# Mutations in an antibody Fv against a colicin immunity domain-containing protein

The target is a colicin immunity domain-containing protein from an unclassified Mesorhizobium.

Target sequence: EAQSQAVRICLDDRKTGRRTMSSVSGEYRALVETFLAREIDAPKLVEIYLKKFKDETRAIPEQEFKVIDEIFADIDSYTSDISLIRENPRFYVDEAQLRVKVAEALDRLP

Starting Fv, with heavy chain (HC) and light chain (LC) each numbered sequentially: VH: QVQLQESGPGLVKPSQTLSLTCSFSGFSRSASDETIGWIRQPSGKGLEWLAHIIDPERKRYNPSLKSRLTISKDTSKNQVSLKITSVTAADTAVYFCARLNFDQLSFDSWGQGTLVTVSS VL: DIQMTQSTSSLSASVGDRVTITCRASQSIYSTLNWYQQKPGKAVKLLIYWASSLQSGVPSRFSGSGSGTDYTLTISSLQQEDFATYFCQQSIGLTRTFGQGTKLEIK

Modelled complex:
């Protein structure tokens, strides 16, 4: 699976001691930023981000991958169904909660 | 099949308000889902983004022109309008509308442009 | 605001030449960089998005590269129909800014 490949890239990062964010991660960052800027809503972010991540085959550094994968899980937990959130608050988030989660996650990208 | 077409006055006198309309069709999504932007180009010069609109609550304006710009969308007519107040000769340009595609973060379809001349 | 600079305003080249057009951002834009072609009397055409992804219907002689602040558009073998002005444009922020354009002229 594409997610596990990021571990192998991380060894190179440790040897060099300095890295800028990969262009792959920049694409994901840009999409989340359009959501945070309210140019797209949560349903649109779900559509675009989940498809992009599921189709992703490029290598991603481990630390960046952890963030991108966390955002994927957060986005995948989004629902507009208030009853699902009330009954299962550990598994589902609304749009306001999603904004907080992905904003905090983006701060951890280099 | 995808089409955008600008409509404008051609000639506007200084200090008046310039009104532009973009009619769009042929997109697979509803008009409420399409984000339309305006870009202008003075003769022999570069492209300048002016504004784009997703819906009445989600608009963006070029900060240097924001006080003079108003963008609006009429989903029932598949139209997006731009108004520019207090025009001067510096507003003479070809005005384009274009679709902003969030999958690619790009303007992936453009109209042919409409020339607007500001002259006394 | 993010400034986009195309340091060369015009280039002269011959059919068959390899042409490179550069674009620099005032800060990192994480490959959210588009290239557009404008021919006289025609609508603007998207060529490249995400710095290196080729838009459908665009000939493979066009390619894009770069990262961080420095990006390039390359035409591997210039054709007569490639005579045009080329603009880069950033899409990472709330604003959309274009470079000044590079006009490609036939020698």
């Amino acid at each position: 699976e594409a997610q596990s490949q990021a571990v192998r890239i991380c060894l190179d990062d440790r040897k060099t001691g300095r890295r800028t964010m990969s262009s792959v991660s920049g694409e994901y960052r840009a999409l989340v930023e359009t959501f945070l800027a309210r140019e797209i809503d949560a349903p649109k972010l779900v559509e675009i981000y989940l498809k992009k991540f599921k189709d992703e085959t490029r290598a991603i550094p481990e630390q960046e991958f952890k963030v991108i994968d966390e955002i994927f899980a957060d986005i995948d937990s989004y629902t507009s169904d208030i009853s699902l959130i009330r009954e299962n608050p550990r598994f589902y988030v609304d749009e306001a909660q999603l904004r907080v989660k992905v904003a905090e996650a983006l701060d951890r990208l280099p | 099949q995808v089409q955008l077409q600008e409509s404008g006055p051609g000639l506007v006198k200084p200090s008046q308000t310039l009104s532009l309309t973009c009619s769009f069709s042929g997109f697979s999504r509803s008009a409420s889902d399409e984000t339309i932007g305006w870009i202008r180009q003075p003769s022999g010069k570069g492209l300048e983004w002016l504004a784009h609109i997703i819906d009445p609550e989600r608009k963006r304006y070029n900060p240097s022109l924001k006080s003079r710009l108003t963008i609006s969308k009429d989903t029932s007519k598949n139209q997006v309008s731009l108004k520019i107040t207090s025009v001067t000769a510096a507003d003479t340009a070809v005005y384009f509308c274009a679709r902003l595609n969030f999958d690619q973060l790009s303007f992936d379809s453009w109209g042919q442009g409409t020339l607007v001349t500001v002259s006394s | 605001d993010i400034q986009m600079t195309q340091s060369t305003s015009s280039l002269s080249a011959s059919v068959g030449d390899r042409v490179t057009i550069t674009c620099r951002a005032s800060q990192s834009i994480y490959s959210t960089l588009n290239w557009y072609q404008q021919k006289p009397g025609k609508a603007v055409k998207l060529l490249i998005y995400w710095a290196s992804s080729l838009q459908s219907g665009v000939p493979s002689r066009f390619s894009g590269s770069g990262s961080g602040t420095d990006y390039t558009l390359t035409i591997s073998s210039l054709q007569q129909e490639d005579f045009a002005t080329y603009f880069c444009q950033q899409s990472i922020g709330l604003t959309r800014t274009f470079g000044q354009g590079t006009k490609l002229e036939i020698k």

All structures and effects on binding are computed estimates, presumably reasonable, and none is a measurement.

## Round 1: HC F102Y and LC S31F

In the starting design, the first reference, HC F102 in CDR-H3 rests against target E39 and I40, and LC S31 in CDR-L1 touches target S23. Upon HC F102Y and LC S31F, the complex is predicted to form less readily. The variant cannot be placed reliably on the target. Both side chains grow, so crowding is possible at either site. Neither mutation is kept.

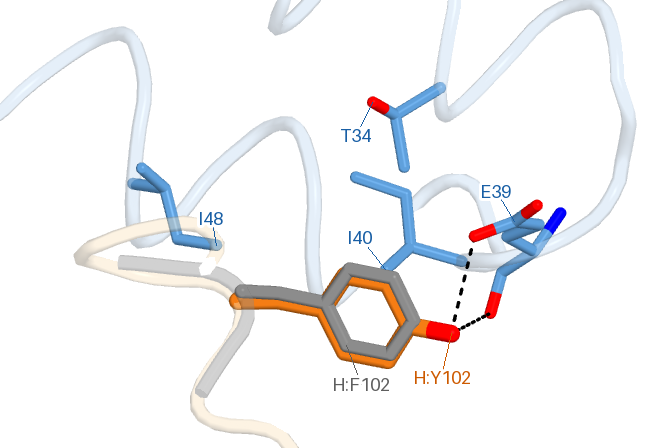
HC F102Y, with the old side chain in gray, the new one in orange, and target T34, E39, I40 and I48 in blue. Only one of the repeated predictions is pictured each time, with dashes for its possible hydrogen bonds; a bond that most other predictions lack is treated as absent in the text.

## Round 2: LC S31N

LC S31N replaces the serine next to target S23 with an amide. This probably leaves the Fv binding far more tightly. LC N31 lies against target E27 and hydrogen-bonds to it, suggesting that the longer side chain reaches a partner that serine misses. The variant becomes the reference.

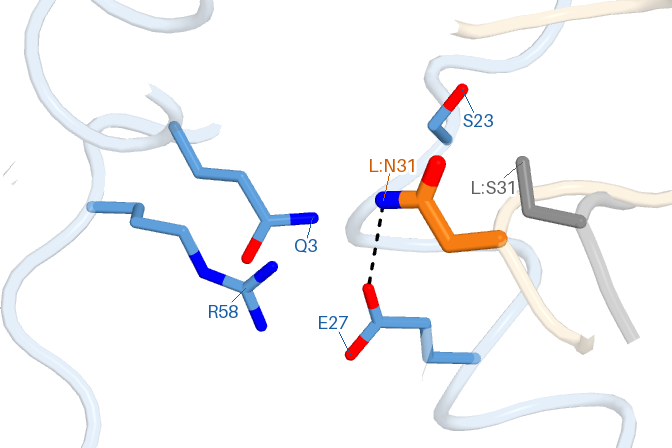
LC S31N with target Q3, S23, E27 and R58.

## Round 3: LC Y30L

LC Y30L removes a CDR-L1 ring that covers target M21, S23 and G26. Binding is expected to decrease relative to the reference. The Fv adopts a different pose, with LC L30 against target L31, I48 and K52, perhaps because leucine favors that more hydrophobic patch. The tyrosine stays.

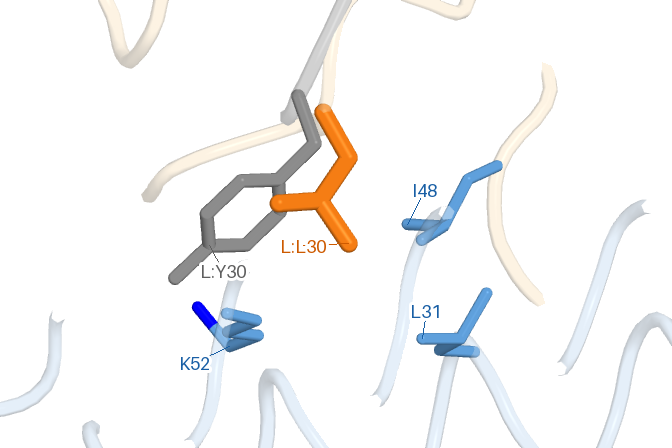
LC Y30L with target L31, I48 and K52, the old binder superimposed on the new pose.

## Round 4: HC D103T and HC L105G

In CDR-H3, HC D103 contacts target I48 near the like-charged E47, and HC L105 contacts target L31. Built from the reference, the variant with HC D103T and HC L105G is predicted to be a much weaker binder. No reliable pose emerges. Glycine removes a hydrophobic side chain and may loosen the loop, but the two effects cannot be separated. Both mutations are dropped.

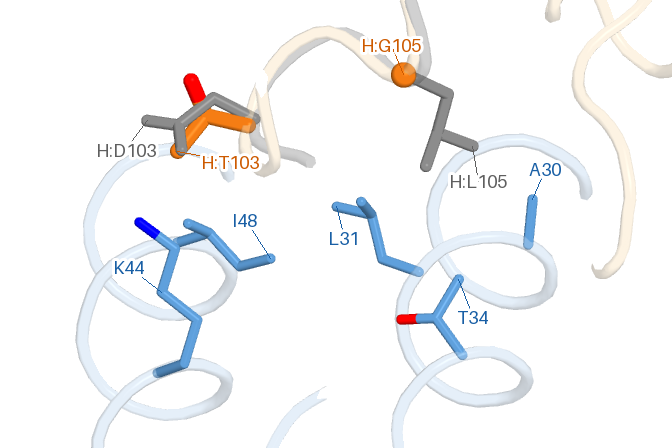
HC D103T and HC L105G, superimposed on the earlier pose, with target A30, L31, T34, K44 and I48.

## Round 5: HC R29Y and HC R60I

HC R29 in CDR-H1 forms a salt bridge with target E47, close to target K44. HC R60 in CDR-H2 pairs with target E39 and hydrogen-bonds to the backbone of target A37. Under HC R29Y and HC R60I, the modelled interface becomes weaker. The pose shifts, HC Y29 has no stable partner, and HC I60 only grazes E39. A new hydrogen bond from HC H52 to E39 apparently does not make up for the lost salt bridges. The reference stands.

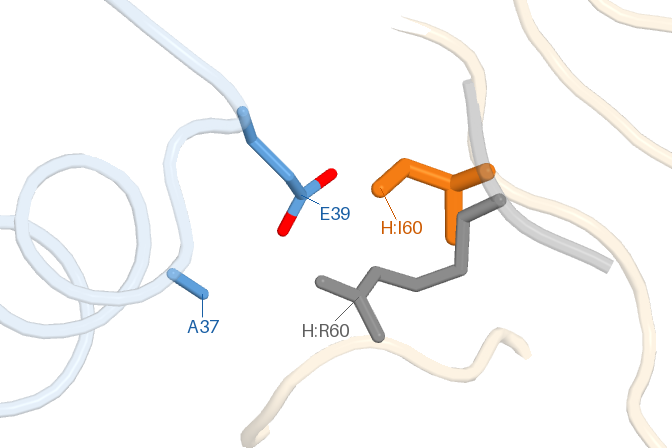
HC R60I with target A37 and E39.

## Round 6: HC R60F and LC I92R

HC R60F replaces the arginine that engages target A37 and E39, while LC I92R changes a CDR-L3 residue with no stable target contact. With these mutations, the complex is predicted to form more readily. HC F60 lies against E39, HC H52 again hydrogen-bonds to E39, and LC R92 forms a salt bridge with target E33 despite the nearby target R29. The ring contact, the new charge pair or both may account for the gain. Both mutations enter the reference.

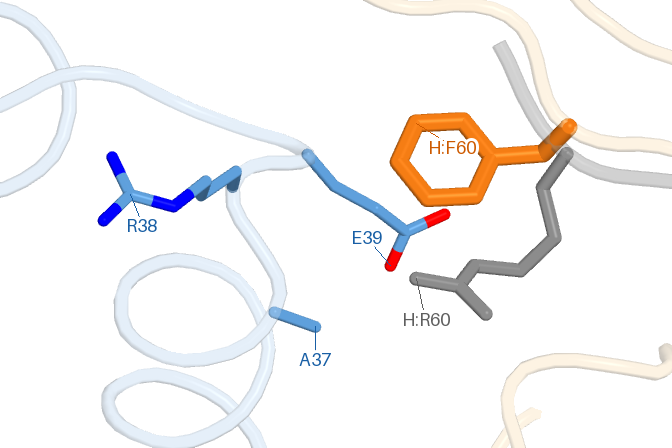
HC R60F with target A37, R38 and E39.

## Round 7: LC R92N and LC R96K

LC R92N and LC R96K replace the CDR-L3 arginines that pair with target E33 and E39, respectively. The Fv is predicted to bind less tightly. LC N92 makes no lasting contact, and LC K96, although still positive, only brushes E39. Loss of the salt bridges is the likely cost, and both arginines are retained.

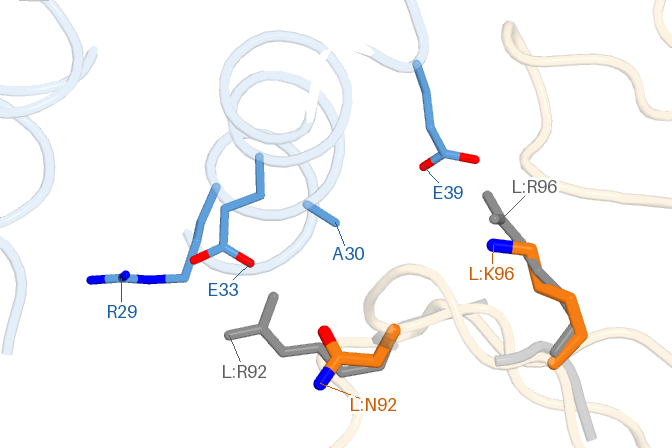
LC R92N and LC R96K with target R29, A30, E33 and E39.

## Round 8: HC F102L and LC R92E

HC F102 sits against target T34, E39 and I40, and LC R92 pairs with target E33. With HC F102L and LC R92E, binding is expected to fall well below that of the reference. HC L102 keeps only I40, and HC L105 loses target A30. LC E92 forms a salt bridge with target R29 instead, which seems insufficient to offset the lost packing and E33 pairing. Neither mutation is kept.

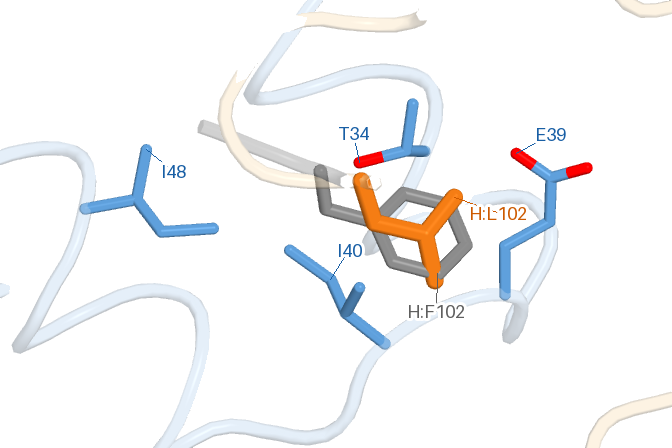
HC F102L with target T34, E39, I40 and I48.

## Round 9: LC Y30R

LC Y30R puts a positive charge where tyrosine contacts target M21 and G26. The variant is computed to be by far the weaker binder. LC R30 meets target G26 and R29, while HC I54 loses target E39 and HC L105 loses target A30. Repulsion from target R29 may unsettle the wider interface. The reference is unchanged.

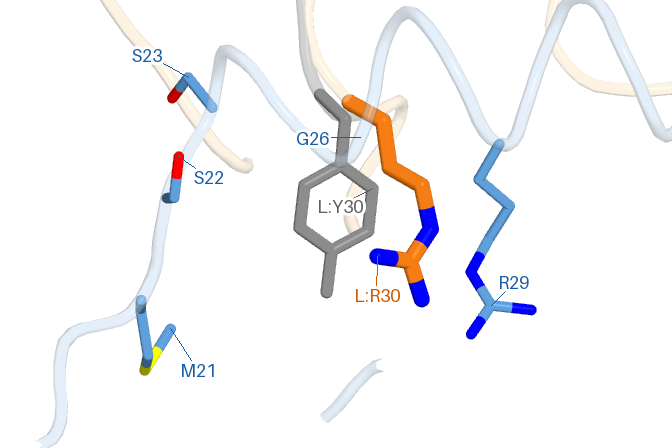
LC Y30R with target M21, S22, S23, G26 and R29.

## Round 10: LC N31S

LC N31S restores serine in place of the asparagine bonded to target E27. Under this mutation, the predicted interface weakens. LC S31 returns to target S23, while HC L105 gains target T34 and LC W50 gains target A30. The E27 interaction appears to be worth more than this added packing, consistent with round 2. The asparagine stays.

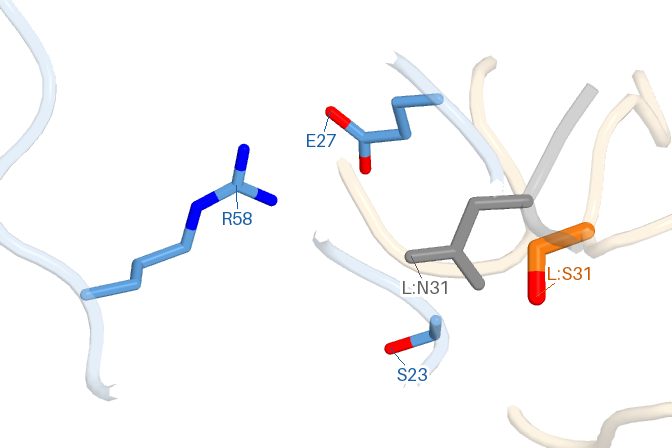
LC N31S with target S23, E27 and R58.

## Round 11: HC F102R and LC R96N

HC F102 covers target T34, E39 and I40, and LC R96 forms a salt bridge with the same E39. Upon HC F102R and LC R96N, the complex is predicted to form much less readily. The pose is too uncertain to assign contacts. Placing a charge on a partly hydrophobic patch and removing a partner of E39 could each contribute. Both mutations are discarded.

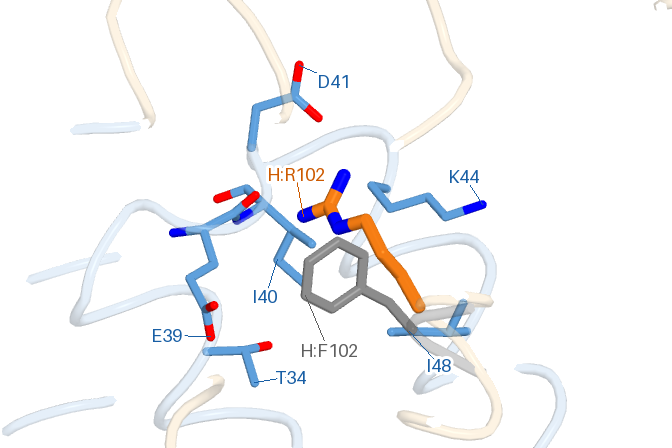
HC F102R, superimposed on the earlier pose, with target T34, E39, I40, D41, K44 and I48.

## Round 12: HC R58Y and HC F102W

HC R58Y changes a CDR-H2 residue that skims the target loop from R38 to D41, and HC F102W enlarges the ring on target T34, E39 and I40. The Fv is predicted to bind about as tightly as before. HC Y58 settles onto the loop, and HC W102 also reaches target K44 and I48. However, HC H52 and HC I54 lose E39, and HC L105 loses target A30. Gains and losses may cancel, and the reference stands.

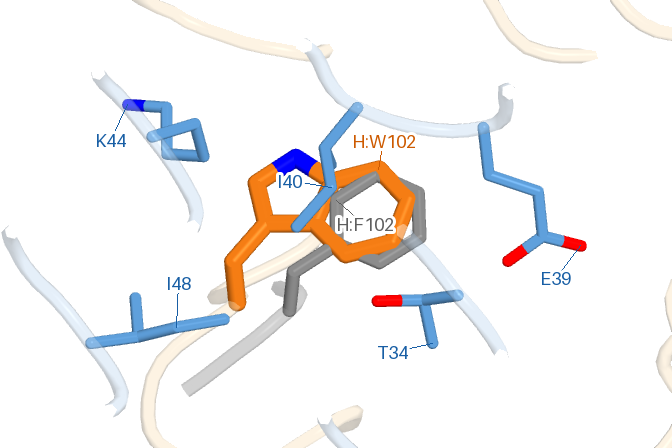
HC F102W with target T34, E39, I40, K44 and I48.

## Round 13: HC I54P and HC D103E

HC I54 in CDR-H2 contacts target E39, and HC D103 lies against target I48, near target E47. With HC I54P and HC D103E, binding is expected to increase relative to the reference. HC P54 only grazes E39, and HC E103 lightly touches target I48 and K51. HC R58 now rests on target R38 and hydrogen-bonds to its backbone. The gain may come from this indirect change or from reduced repulsion with E47, and neither mutation is tested alone. Both are carried forward.

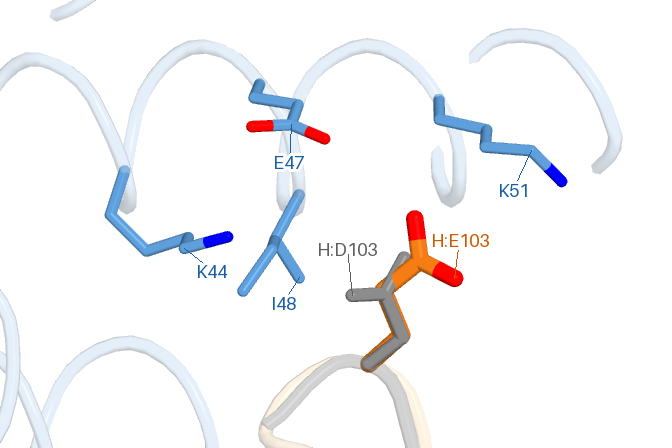
HC D103E with target K44, E47, I48 and K51.

## Round 14: HC P54H and LC N31K

HC P54 has marginal contact with target E39, and LC N31 hydrogen-bonds to target E27. The variant carrying HC P54H and LC N31K is predicted to be a far weaker binder. HC H54 finds no stable partner, and LC K31 lies on target S23, which LC Y30 loses. Despite its complementary charge, lysine does not pair with E27, a loss that may outweigh packing gained elsewhere. Neither mutation is kept.

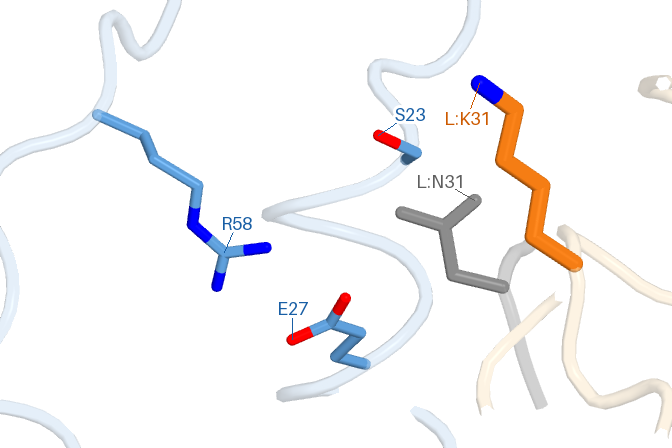
LC N31K with target S23, E27 and R58.

## Round 15: HC E103N and LC W50R

HC E103 brushes target I48 and K51, while LC W50 in CDR-L2 covers target E27 and L31. Under HC E103N and LC W50R, the modelled interface becomes much weaker. HC N103 contacts I48, and LC R50 keeps E27 but sits near the positive target K52. Both LC position 50 and HC L105 lose L31, so repulsion and poorer hydrophobic packing are plausible causes. The reference is retained.

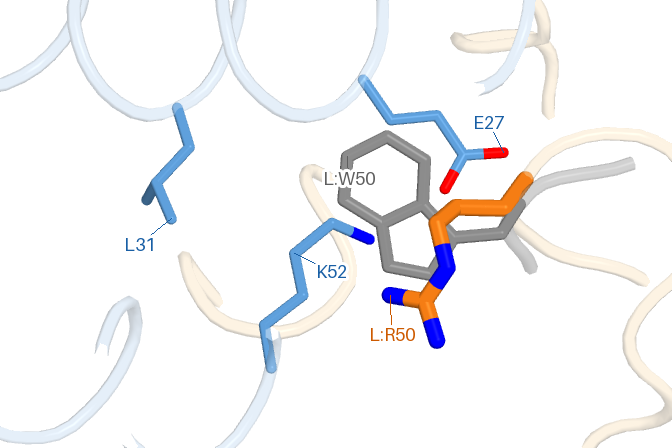
LC W50R with target E27, L31 and K52.

## Round 16: HC F102I and LC L94I

HC F102 contacts target T34, E39 and I40, and LC L94 in CDR-L3 contacts target A37. Upon HC F102I and LC L94I, the complex is predicted to form less readily. HC I102 meets target I40 and I48, and LC I94 adds E39. HC L105 trades target A30 and L31 for T34, and HC R58 loses its packing against target R38. As in round 8, an aliphatic side chain may substitute poorly for the ring. Both mutations are dropped.

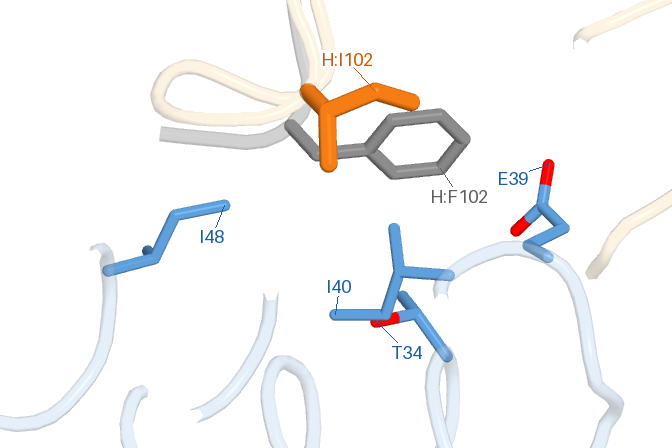
HC F102I with target T34, E39, I40 and I48.

## Round 17: HC K59P and LC Y30N

HC K59 in CDR-H2 has no lasting target contact, and LC Y30 covers target M21, S23 and G26. HC K59P and LC Y30N are expected to leave the Fv binding about as tightly. HC P59 remains unengaged, and LC N30 keeps only G26. Packing against target L31 and R38 is lost, while HC L105 gains target T34 and LC L94 gains target E39. The contacts do not clearly explain the level outcome, and the reference stands.

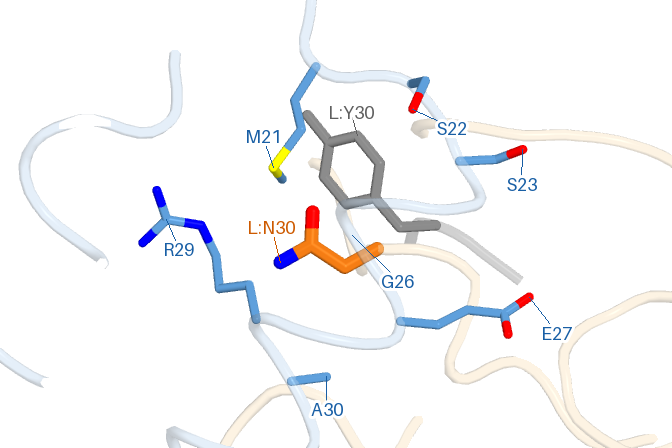
LC Y30N with target M21, S23, G26 and their neighbors.

## Combined mutations: HC I54P, R60F and D103E with LC S31N and I92R

The best design is the round 13 variant, which has a confidently modelled interface and is predicted to bind far more strongly than the start.

Final sequence: VH: QVQLQESGPGLVKPSQTLSLTCSFSGFSRSASDETIGWIRQPSGKGLEWLAHIPDPERKFYNPSLKSRLTISKDTSKNQVSLKITSVTAADTAVYFCARLNFEQLSFDSWGQGTLVTVSS VL: DIQMTQSTSSLSASVGDRVTITCRASQSIYNTLNWYQQKPGKAVKLLIYWASSLQSGVPSRFSGSGSGTDYTLTISSLQQEDFATYFCQQSRGLTRTFGQGTKLEIK

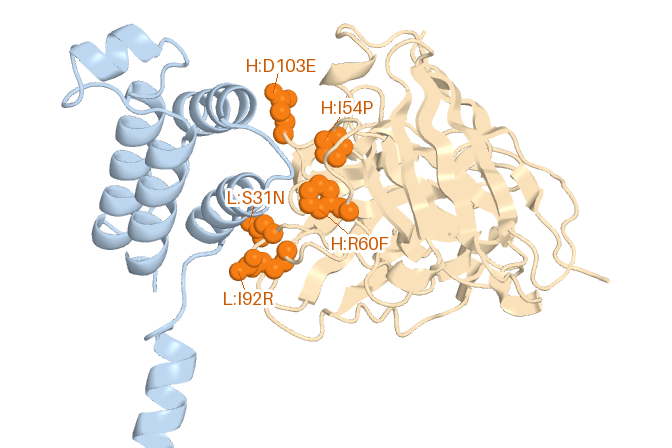
The final complex, with the target in pale blue, the Fv in pale orange and side chains that differ from the start as orange spheres.

The predictions favor a binder that engages target E27, E33 and E39. The clearest preference, isolated in both directions, is asparagine at LC 31 for a hydrogen bond to E27. Paired mutations support arginines at LC 92 and LC 96 for salt bridges to E33 and E39. HC H52 and HC F60 also meet E39, while HC R58 holds the backbone of target R38 in the presence of HC P54 and HC E103.

For packing, the predictions favor phenylalanine at HC 102 over target T34, E39 and I40, with tryptophan apparently tolerated, and LC W50 and HC L105 over target L31. This evidence also comes from paired mutations. LC 30 suits tyrosine and may accept asparagine, but leucine and arginine are disfavored. The predictions also argue against serine, lysine or phenylalanine at LC 31, aliphatic or positive side chains at HC 102, glycine at HC 105, and a positive charge at LC 50 beside target K52.